The target was a DUF2267 domain-containing protein from Pseudonocardia sp., possibly one domain of a longer chain. Its site was a mostly helical surface mixing charged, polar and hydrophobic side chains, and the binder was an antibody Fv.

Target sequence: MDYQDFLKTVQQVAGNPGGHQIEHVACFTLQTLARRISKGETEDLAPRLPEELRSCIEYAGPPEKFDLDDFLQRLQEHLGVDRRVAEKVAKGTFAALWRAGTKEYTDMRAELPEDFQPLLDEAIGVTS

Starting Fv: VH: EVKLEESGGGLVQPGGSMKLSCVASGITFTDYAMSWVRQSPEKGLEWVAEINKKANDYATHYAASVKGRFTISRDDSKSSVYLQMNNLRPEDTGIYYCTTTRVEIYIIDYWGQGTSLTVSS VL: DIVLTQSPASLAVSLGQRATISCRASESFNLASQLGFNWFQQRPGQPPKLLIYAVSNLYSGVPARFSGSGSGTDFSLNIHPMEEDDTAMYFCQQGFKYPLTFGGGTKLEIK

A model of the two together, with the target as the first chain:
């Protein structure tokens, strides 16, 4: 998937979250995801990402165990935004991931807790 | 109000030992990684050591200049972090700050007032 | 280790004018490592305080007259307009890779 196409997908859903550069928004969201899923899954996702974003899905430590509320709270703290905006950021990034690799997305979502699944479904439904 | 209060500094001869303590209040201590950062006129600000939270297995990291001589530890029941310093050298002289670190977002956010350590004969 | 080199070492700026402090890194920062590029302020007799994180994000309570920018090896802190309370030492810092490292500092004062 082309870098500009990836970022465009994120921005179409996320808008202008707190005035941040969209590439940093996407990168932090990917890093937060990388902390939650297995190393095998991050290694499978990385080749589907644009080259500029591959380092964003890398995480050397053991997977952390946290739920959707904690995921969104980390986005809120980093971006200085409320939960509604953080949800749009997450959805936009997931929509870009779905477009980058539907199989890898499906494998990724199988590792995430049940509370993530509605948002992951919404991301698949994004038509842009 | 967040407060980090260091203690245990002072004057010590080369080769000696010293233990610094830091007690935290106004935060949920168990949510934070803790670090020590020192400052001297010659070297400026220098990160020394970090101990992560229980959720990250209390993982530790050290600057190369102190590895093997310094040991960071924490006691979550006392909201405290410690720095055991052995085989001290004149180059270890400085102000030692206790800090909180949010490792997942790569920041050092709360700082204590510092405690002074002088290593001199 | 990532070496951060600040310039100038000292800077005097008139009230209301723009102050610019530069930091050069010994290796290039990609998008991931930029998330760990930070700026600190240290007023006389006080510990450092976080000003800016992830290159350009203002920490809670920091006035909008502070701004950060940069990529690759070159980063900048801007203060506009300069105010009396801004007299301090300023440090760049990277928190992405161990060991964490600081720049050598820039002393900023009113002209």
């Amino acid at each position: 998937m082309d870098y500009q196409d990836f970022l465009k997908t994120v921005q179409q859903v996320a808008g202008n979250p707190g005035g941040h550069q969209i590439e940093h928004v996407a990168c932090f969201t990917l890093q937060t995801l990388a902390r939650r899923i297995s190393k095998g899954e991050t290694e499978d996702l990385a080749p589907r990402l644009p080259e500029e974003l591959r380092s964003c899905i890398e995480y050397a430590g053991p997977p952390e165990k946290f739920d959707l509320d904690d995921f969104l709270q980390r986005l809120q703290e980093h971006l200085g935004v409320d939960r509604r905006v953080a949800e749009k950021v997450a959805k936009g990034t997931f929509a870009a991931l779905w477009r980058a690799g539907t199989k890898e997305y499906t494998d990724m979502r199988a590792e995430l807790p049940e509370d993530f699944q509605p948002l992951l479904d919404e991301a698949i439904g994004v038509t842009s | 109000e967040v407060k980090l209060e260091e203690s245990g500094g002072g004057l010590v001869q080369p080769g000696g030992s010293m233990k610094l303590s830091c007690v935290a209040s106004g935060i949920t201590f168990t949510d934070y990684a803790m670090s020590w950062v020192r400052q001297s006129p010659e070297k400026g600000l220098e990160w020394v050591a970090e101990i992560n939270k229980k959720a990250n297995d209390y993982a530790t990291h050290y600057a190369a200049s102190v590895k093997g001589r310094f040991t960071i530890s924490r006691d979550d029941s006392k909201s405290s972090v410690y720095l055991q310093m052995n085989n001290l050298r004149p180059e270890d002289t400085g102000i030692y700050y206790c800090t909180t670190t949010r490792v997942e977002i790569y920041i050092i956010d709360y700082w204590g007032q510092g405690t002074s350590l002088t290593v001199s004969s | 280790d990532i070496v951060l080199t600040q310039s100038p070492a000292s800077l005097a700026v008139s009230l209301g004018q723009r102050a610019t402090i530069s930091c050069r890194a010994s290796e290039s920062f990609n998008l991931a490592s930029q998330l760990g590029f930070n700026w600190f302020q240290q007023r006389p007799g006080q510990p450092p305080k976080l000003l800016i994180y992830a290159v350009s994000n203002l920490y809670s309570g920091v006035p909008a007259r502070f701004s950060g920018s940069g990529s690759g090896t070159d980063f900048s802190l801007n203060i506009h307009p300069m105010e009396e309370d801004d007299t301090a030492m300023y440090f760049c810092q990277q928190g992405f890779k161990y060991p964490l490292t600081f720049g050598g500092g820039t002393k900023l004062e009113i002209k």

The structures here were predicted, and every effect on binding was a computational judgment of the modelled interface, not a measurement. Numbering runs sequentially along each chain rather than following an antibody scheme. Each step was made on the best design so far, which I call the template.

Step 1 was VH N56S in CDR-H2, where the asparagine only grazed target Glu64. Computed binding fell sharply. The variant could not be placed reliably on the target, and so faint an original contact doesn't explain why.

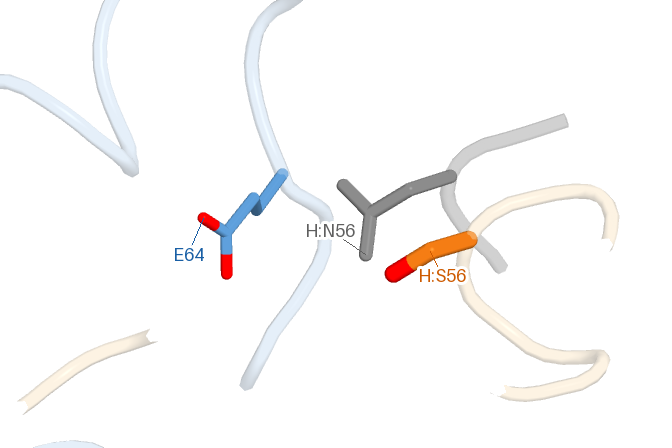
VH N56S near target Glu64, with the old side chain gray, the new one orange and target residues blue. Here and below, any dashes link polar atoms that lie close in one sampled model; the text follows the consensus of the predictions, so the two can differ.

Step 2, VL Y53L, changed a framework tyrosine that lay against target His78 and hydrogen-bonded to its backbone. Computed binding went up, and this became the template. Leucine kept the packing without the hydrogen bond, suggesting that a smaller hydrophobic group fitted better there.

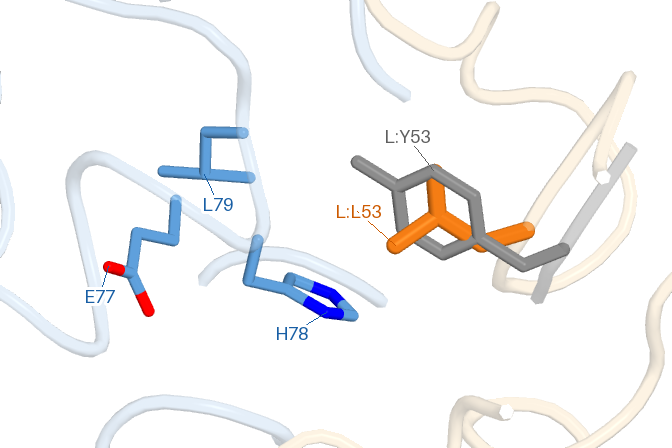
VL Y53L beside target Glu77, His78 and Leu79.

In step 3, VH R102G removed the CDR-H3 arginine that formed a salt bridge with target Glu77. A large drop in computed binding followed, leaving no trustworthy model of the complex. Losing the charge pair probably hurt, and glycine may also have loosened the loop.

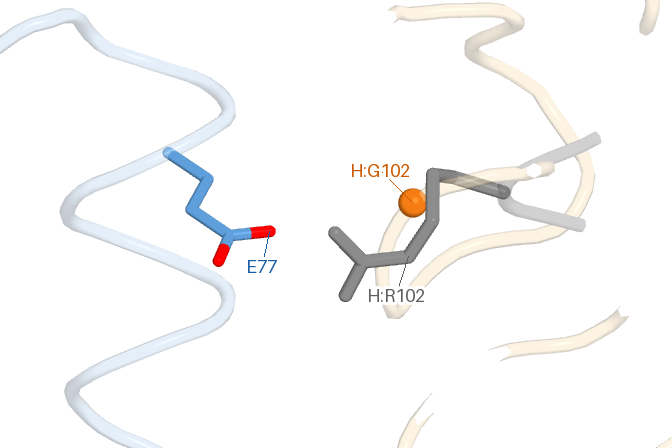
VH R102G with target Glu77.

VL Val55, in CDR-L2, rested on target His24, and step 4 enlarged it with V55I. Computed binding went down. Isoleucine only brushed His24, although VL Leu35 gained contact with target Gln31. The extra carbon may have nudged the loop away from the histidine.

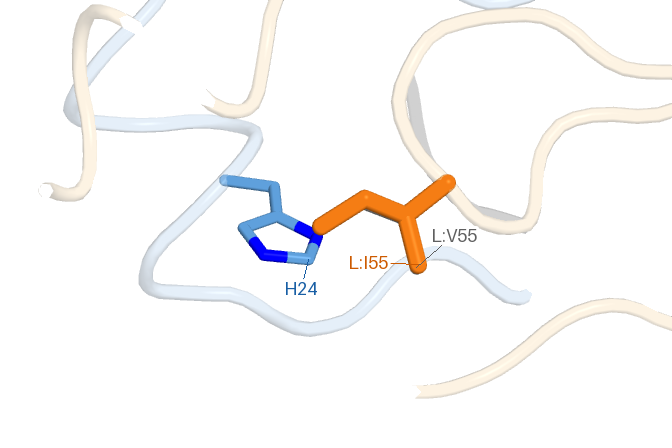
VL V55I next to target His24.

Step 5 was VL L31W in CDR-L1, where leucine nestled among target Tyr3, Glu23 and Cys27. This sent computed binding far down, and no dependable placement emerged. The indole was likely too bulky for the space.

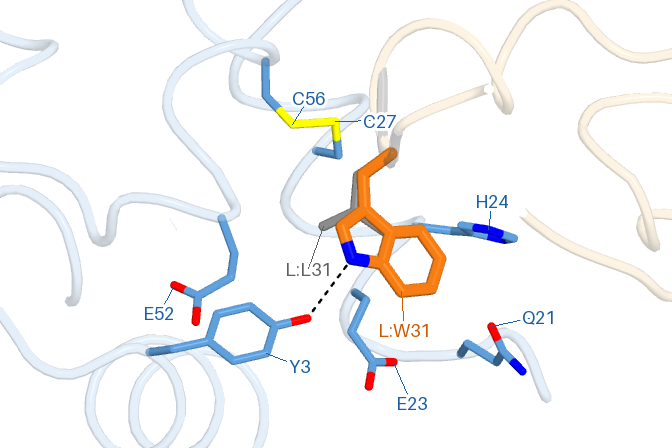
VL L31W among target residues including Tyr3, Glu23 and Cys27.

Step 6, VL F96L, replaced a CDR-L3 phenylalanine that just reached target Gln31. Computed binding declined. Leucine made no consistent contact with the target, presumably because it was too short.

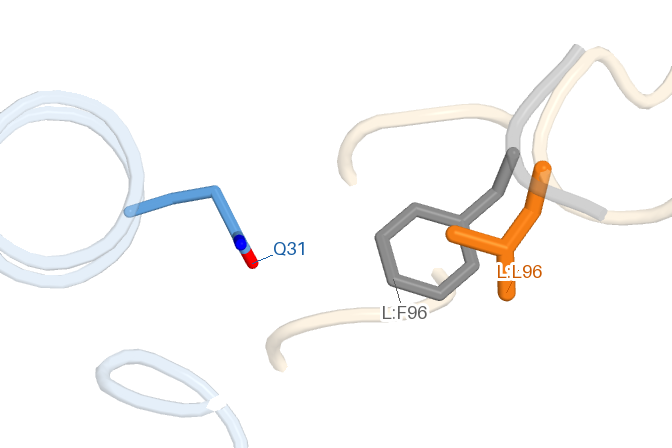
VL F96L near target Gln31.

Step 7, VL F96W, replaced the same phenylalanine at the edge of target Gln31. Computed binding rose, so Trp96 joined Leu53 in the template's VL. Tryptophan packed against Gln31, its larger ring apparently closing the gap. Elsewhere, VL Leu35 gained packing with Gln31, VH Glu104 settled against target Arg35, and VL Asn57 formed a hydrogen bond to target His78.

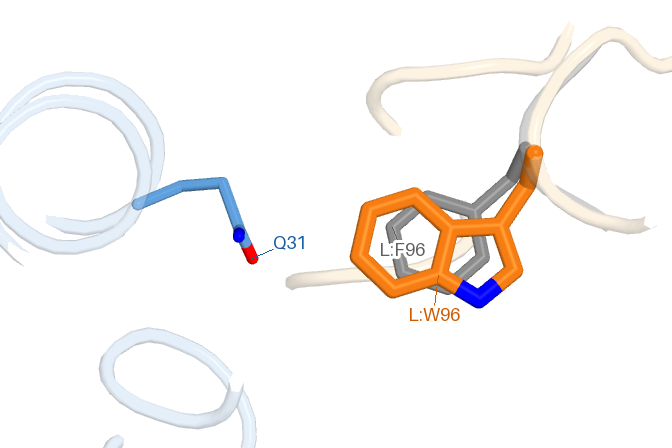
VL F96W near target Gln31.

In CDR-L1, VL Ala32 sat against target Ser55 and Cys56, and step 8 gave it a hydroxyl with A32S. Computed binding went down. Serine kept that packing and added a hydrogen bond to Ser55, but the bond from VL Asn57 to target His78 disappeared. The new bond may not have repaid the cost of taking a hydroxyl out of water.

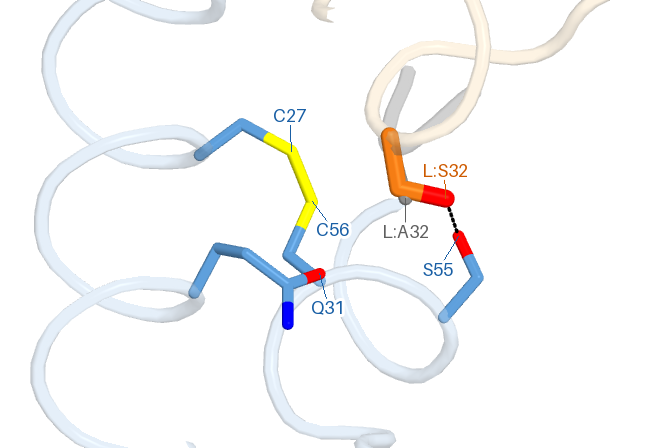
VL A32S with target Cys27, Gln31, Ser55 and Cys56.

Step 9 was VH V103A, at a CDR-H3 residue whose backbone hydrogen-bonded to target Arg35. The substitution lowered computed binding. That backbone bond survived, while VL Asn57 lost its bond to target His78. Valine's branched side chain may have helped hold the loop's shape.

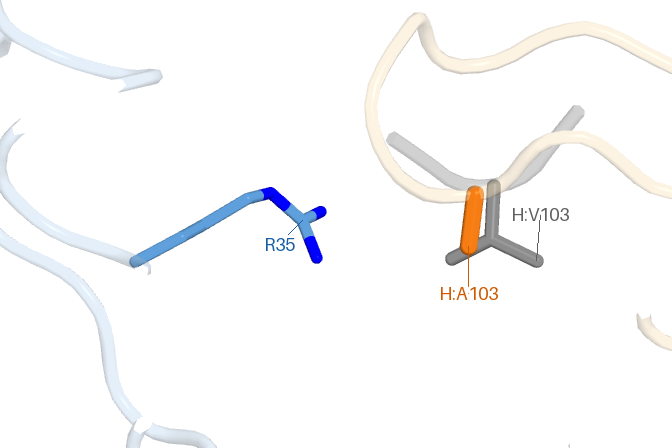
VH V103A beside target Arg35.

Step 10, VH R102Y, returned to the arginine paired with target Glu77. Computed binding fell. Tyrosine leaned on Glu77, as VH Ile105 now did, but the salt bridge was gone. VH Glu104 also came near the like-charged target Glu64, while a similar pairing of VH Lys53 with target Arg74 was relieved. Together with the glycine result, this suggested that packing could only partly replace the positive charge.

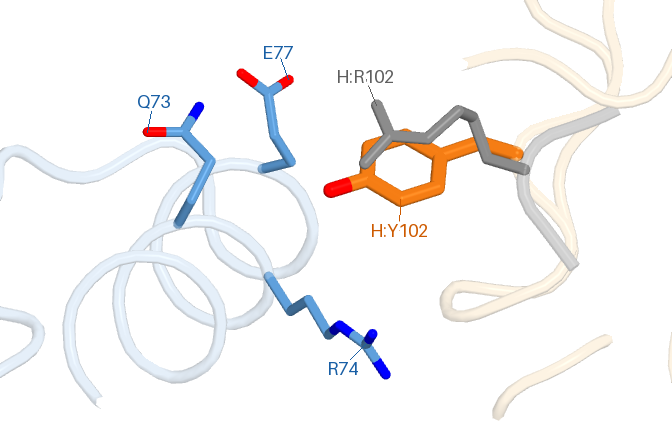
VH R102Y with target Gln73, Arg74 and Glu77.

In step 11, VH E104D shortened a CDR-H3 glutamate that lay against target Arg35 and Arg74. Computed binding dropped steeply. Aspartate stayed against Arg74 and even formed a salt bridge with it, but no longer packed with Arg35. With the charge unchanged, reach seems to have been what mattered.

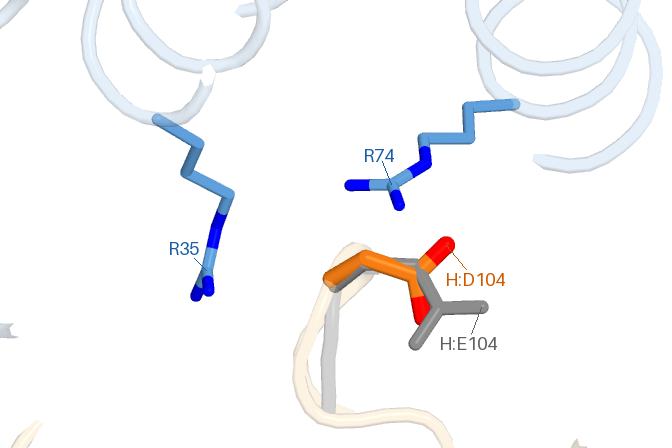
VH E104D with target Arg35 and Arg74.

Step 12 was VL L31V, at a leucine that in this template touched target Glu23 and Cys27. Computed binding decreased. Valine retained those contacts, and VL Gln34, Leu35 and Val55 gained packing with target His24, while VL Asn57 lost its bond to target His78. The shorter side chain may have let VL settle in a less favorable position.

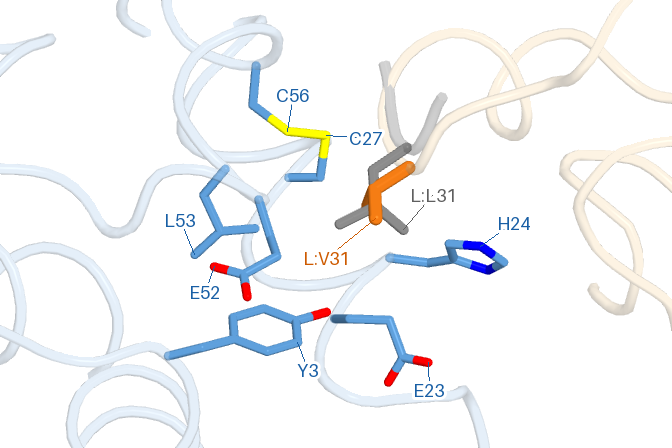
VL L31V among target residues including Glu23, His24 and Cys27.

Step 13, VL L53Y, restored the original tyrosine where leucine rested on target His78. Computed binding went far down, and the complex could no longer be modelled with confidence. This agreed with step 2, but the effect was larger, perhaps because the arrangement with VL Trp96 left less room for tyrosine.

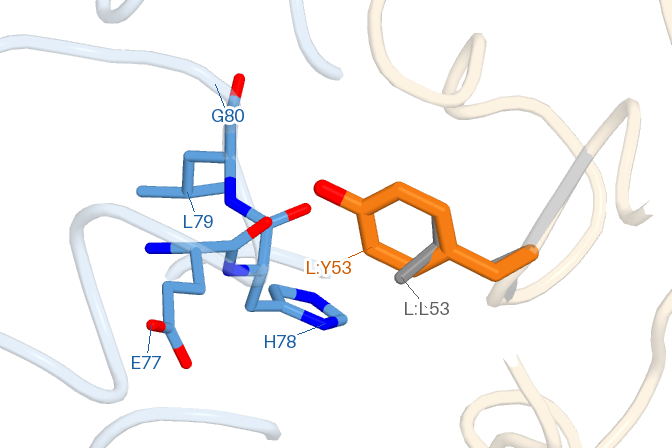
VL L53Y laid onto the template's pose, beside target Glu77, His78, Leu79 and Gly80.

With VL L31F, step 14 put a ring in place of the leucine touching target Glu23 and Cys27. The result was a large fall in computed binding. Phenylalanine kept those contacts and reached target Tyr3 and Glu52, but hydrogen bonds from VL Gln34 to target His24 and from VL Asn57 to target His78 were lost. As with tryptophan, excess bulk was the likely cause.

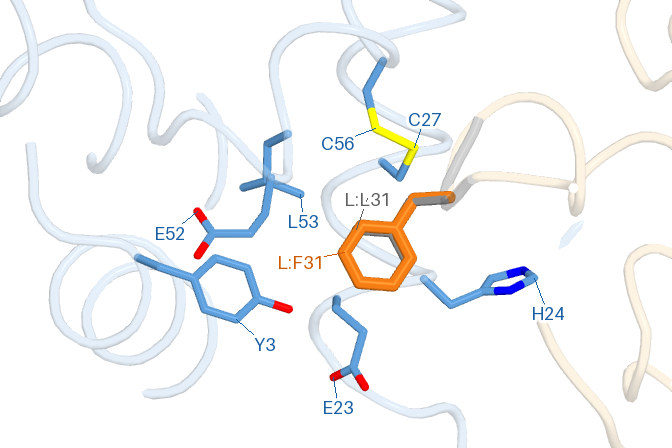
VL L31F among target residues including Tyr3, Glu23, Cys27 and Glu52.

VL Asn30, in CDR-L1, hydrogen-bonded to target Ser55, and step 15 substituted it with N30H. Computed binding went down. Histidine found no lasting contact, and the bond from VL Asn57 to target His78 went too. The ring probably could not reproduce the amide's geometry.

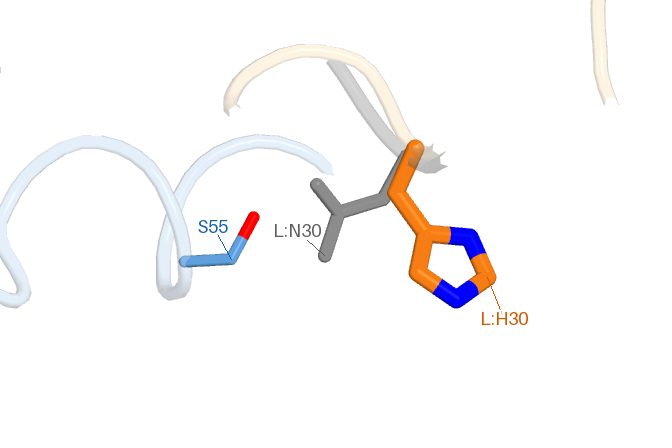
VL N30H next to target Ser55.

Step 16 was VL A32I, at the alanine lying against target Ser55 and Cys56. Computed binding plunged, with no convincing bound arrangement. Since serine had also done worse than alanine, this spot likely had little room beyond a methyl group.

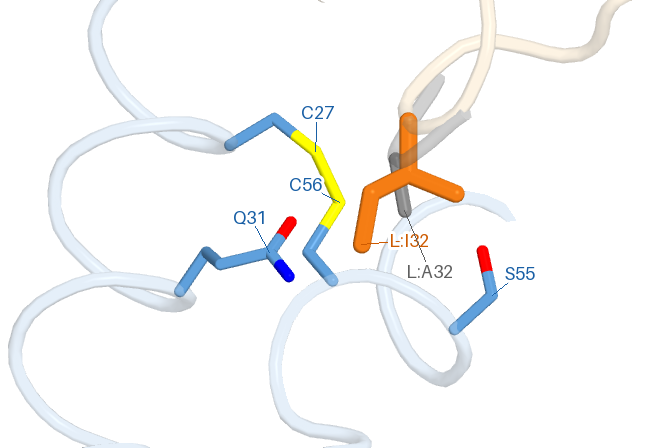
VL A32I with target Cys27, Gln31, Ser55 and Cys56.

Step 17, VH I105L, moved the branch point of a CDR-H3 side chain that touched target Phe28 and Arg74. Computed binding went up, and the substitution was kept. Leucine touched the same residues. VL Gln34 lost its hydrogen bond to target His24, and VL Asn57 lost its earlier one to target His78, though it bonded to that residue's backbone in this model. Leucine may have fitted more comfortably, but the contacts alone don't explain the gain.

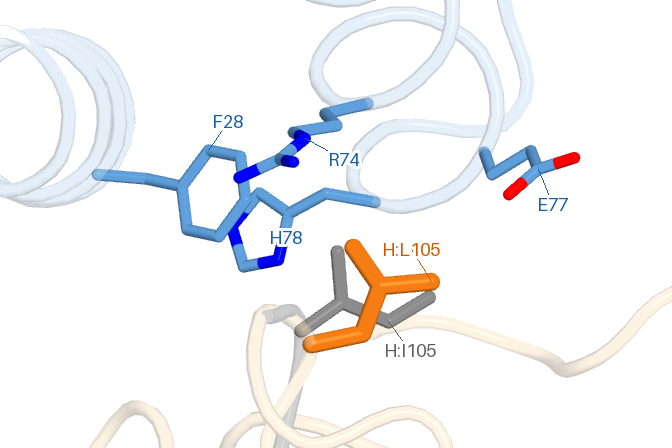
VH I105L with target Phe28, Arg74, Glu77 and His78.

That design was the best overall. It carried VL Y53L, VL F96W and VH I105L, and its computed binding was far above that of the starting Fv, with a confidently predicted interface.

Final Fv: VH: EVKLEESGGGLVQPGGSMKLSCVASGITFTDYAMSWVRQSPEKGLEWVAEINKKANDYATHYAASVKGRFTISRDDSKSSVYLQMNNLRPEDTGIYYCTTTRVELYIIDYWGQGTSLTVSS VL: DIVLTQSPASLAVSLGQRATISCRASESFNLASQLGFNWFQQRPGQPPKLLILAVSNLYSGVPARFSGSGSGTDFSLNIHPMEEDDTAMYFCQQGWKYPLTFGGGTKLEIK

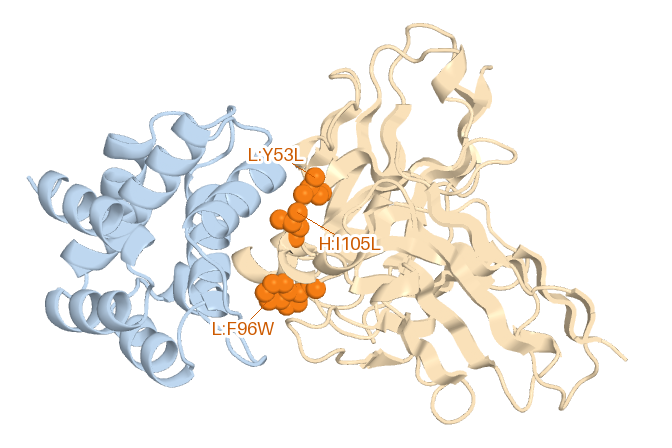
The whole final complex, with the target pale blue, the binder pale orange and side chains that differ from the start as orange spheres.

For this target, the predictions favored an interface carried mainly by CDR-H3 and CDR-L1. In VH, they preferred a positive Arg102 facing target Glu77, valine over alanine at 103, the full reach of Glu104 toward target Arg35 and Arg74, and Leu105 against target Phe28 and Arg74. VH Tyr106 hydrogen-bonded to target Gln31 and Arg35 but was never varied, and VH Asn56 was worth keeping for reasons that stayed unclear.

In VL, they favored the Asn30 amide for target Ser55, a medium-sized aliphatic Leu31 on target Glu23 and Cys27, and a tiny Ala32 on target Ser55 and Cys56. Beyond that loop, they preferred leucine to tyrosine at VL 53 beside target His78, valine to isoleucine at VL 55, and a broad tryptophan ring at VL 96 against target Gln31. VL Leu35 and Asn57 also contacted the target but went untested.

The changes to avoid, by these predictions, were aromatic rings or a shorter side chain at VL 31, anything larger than alanine at VL 32, loss of the charge at VH 102, and reduced reach at VH 104 or VL 96. An added hydrogen bond or salt bridge did not by itself raise computed binding, and side-chain size and shape appeared to matter more.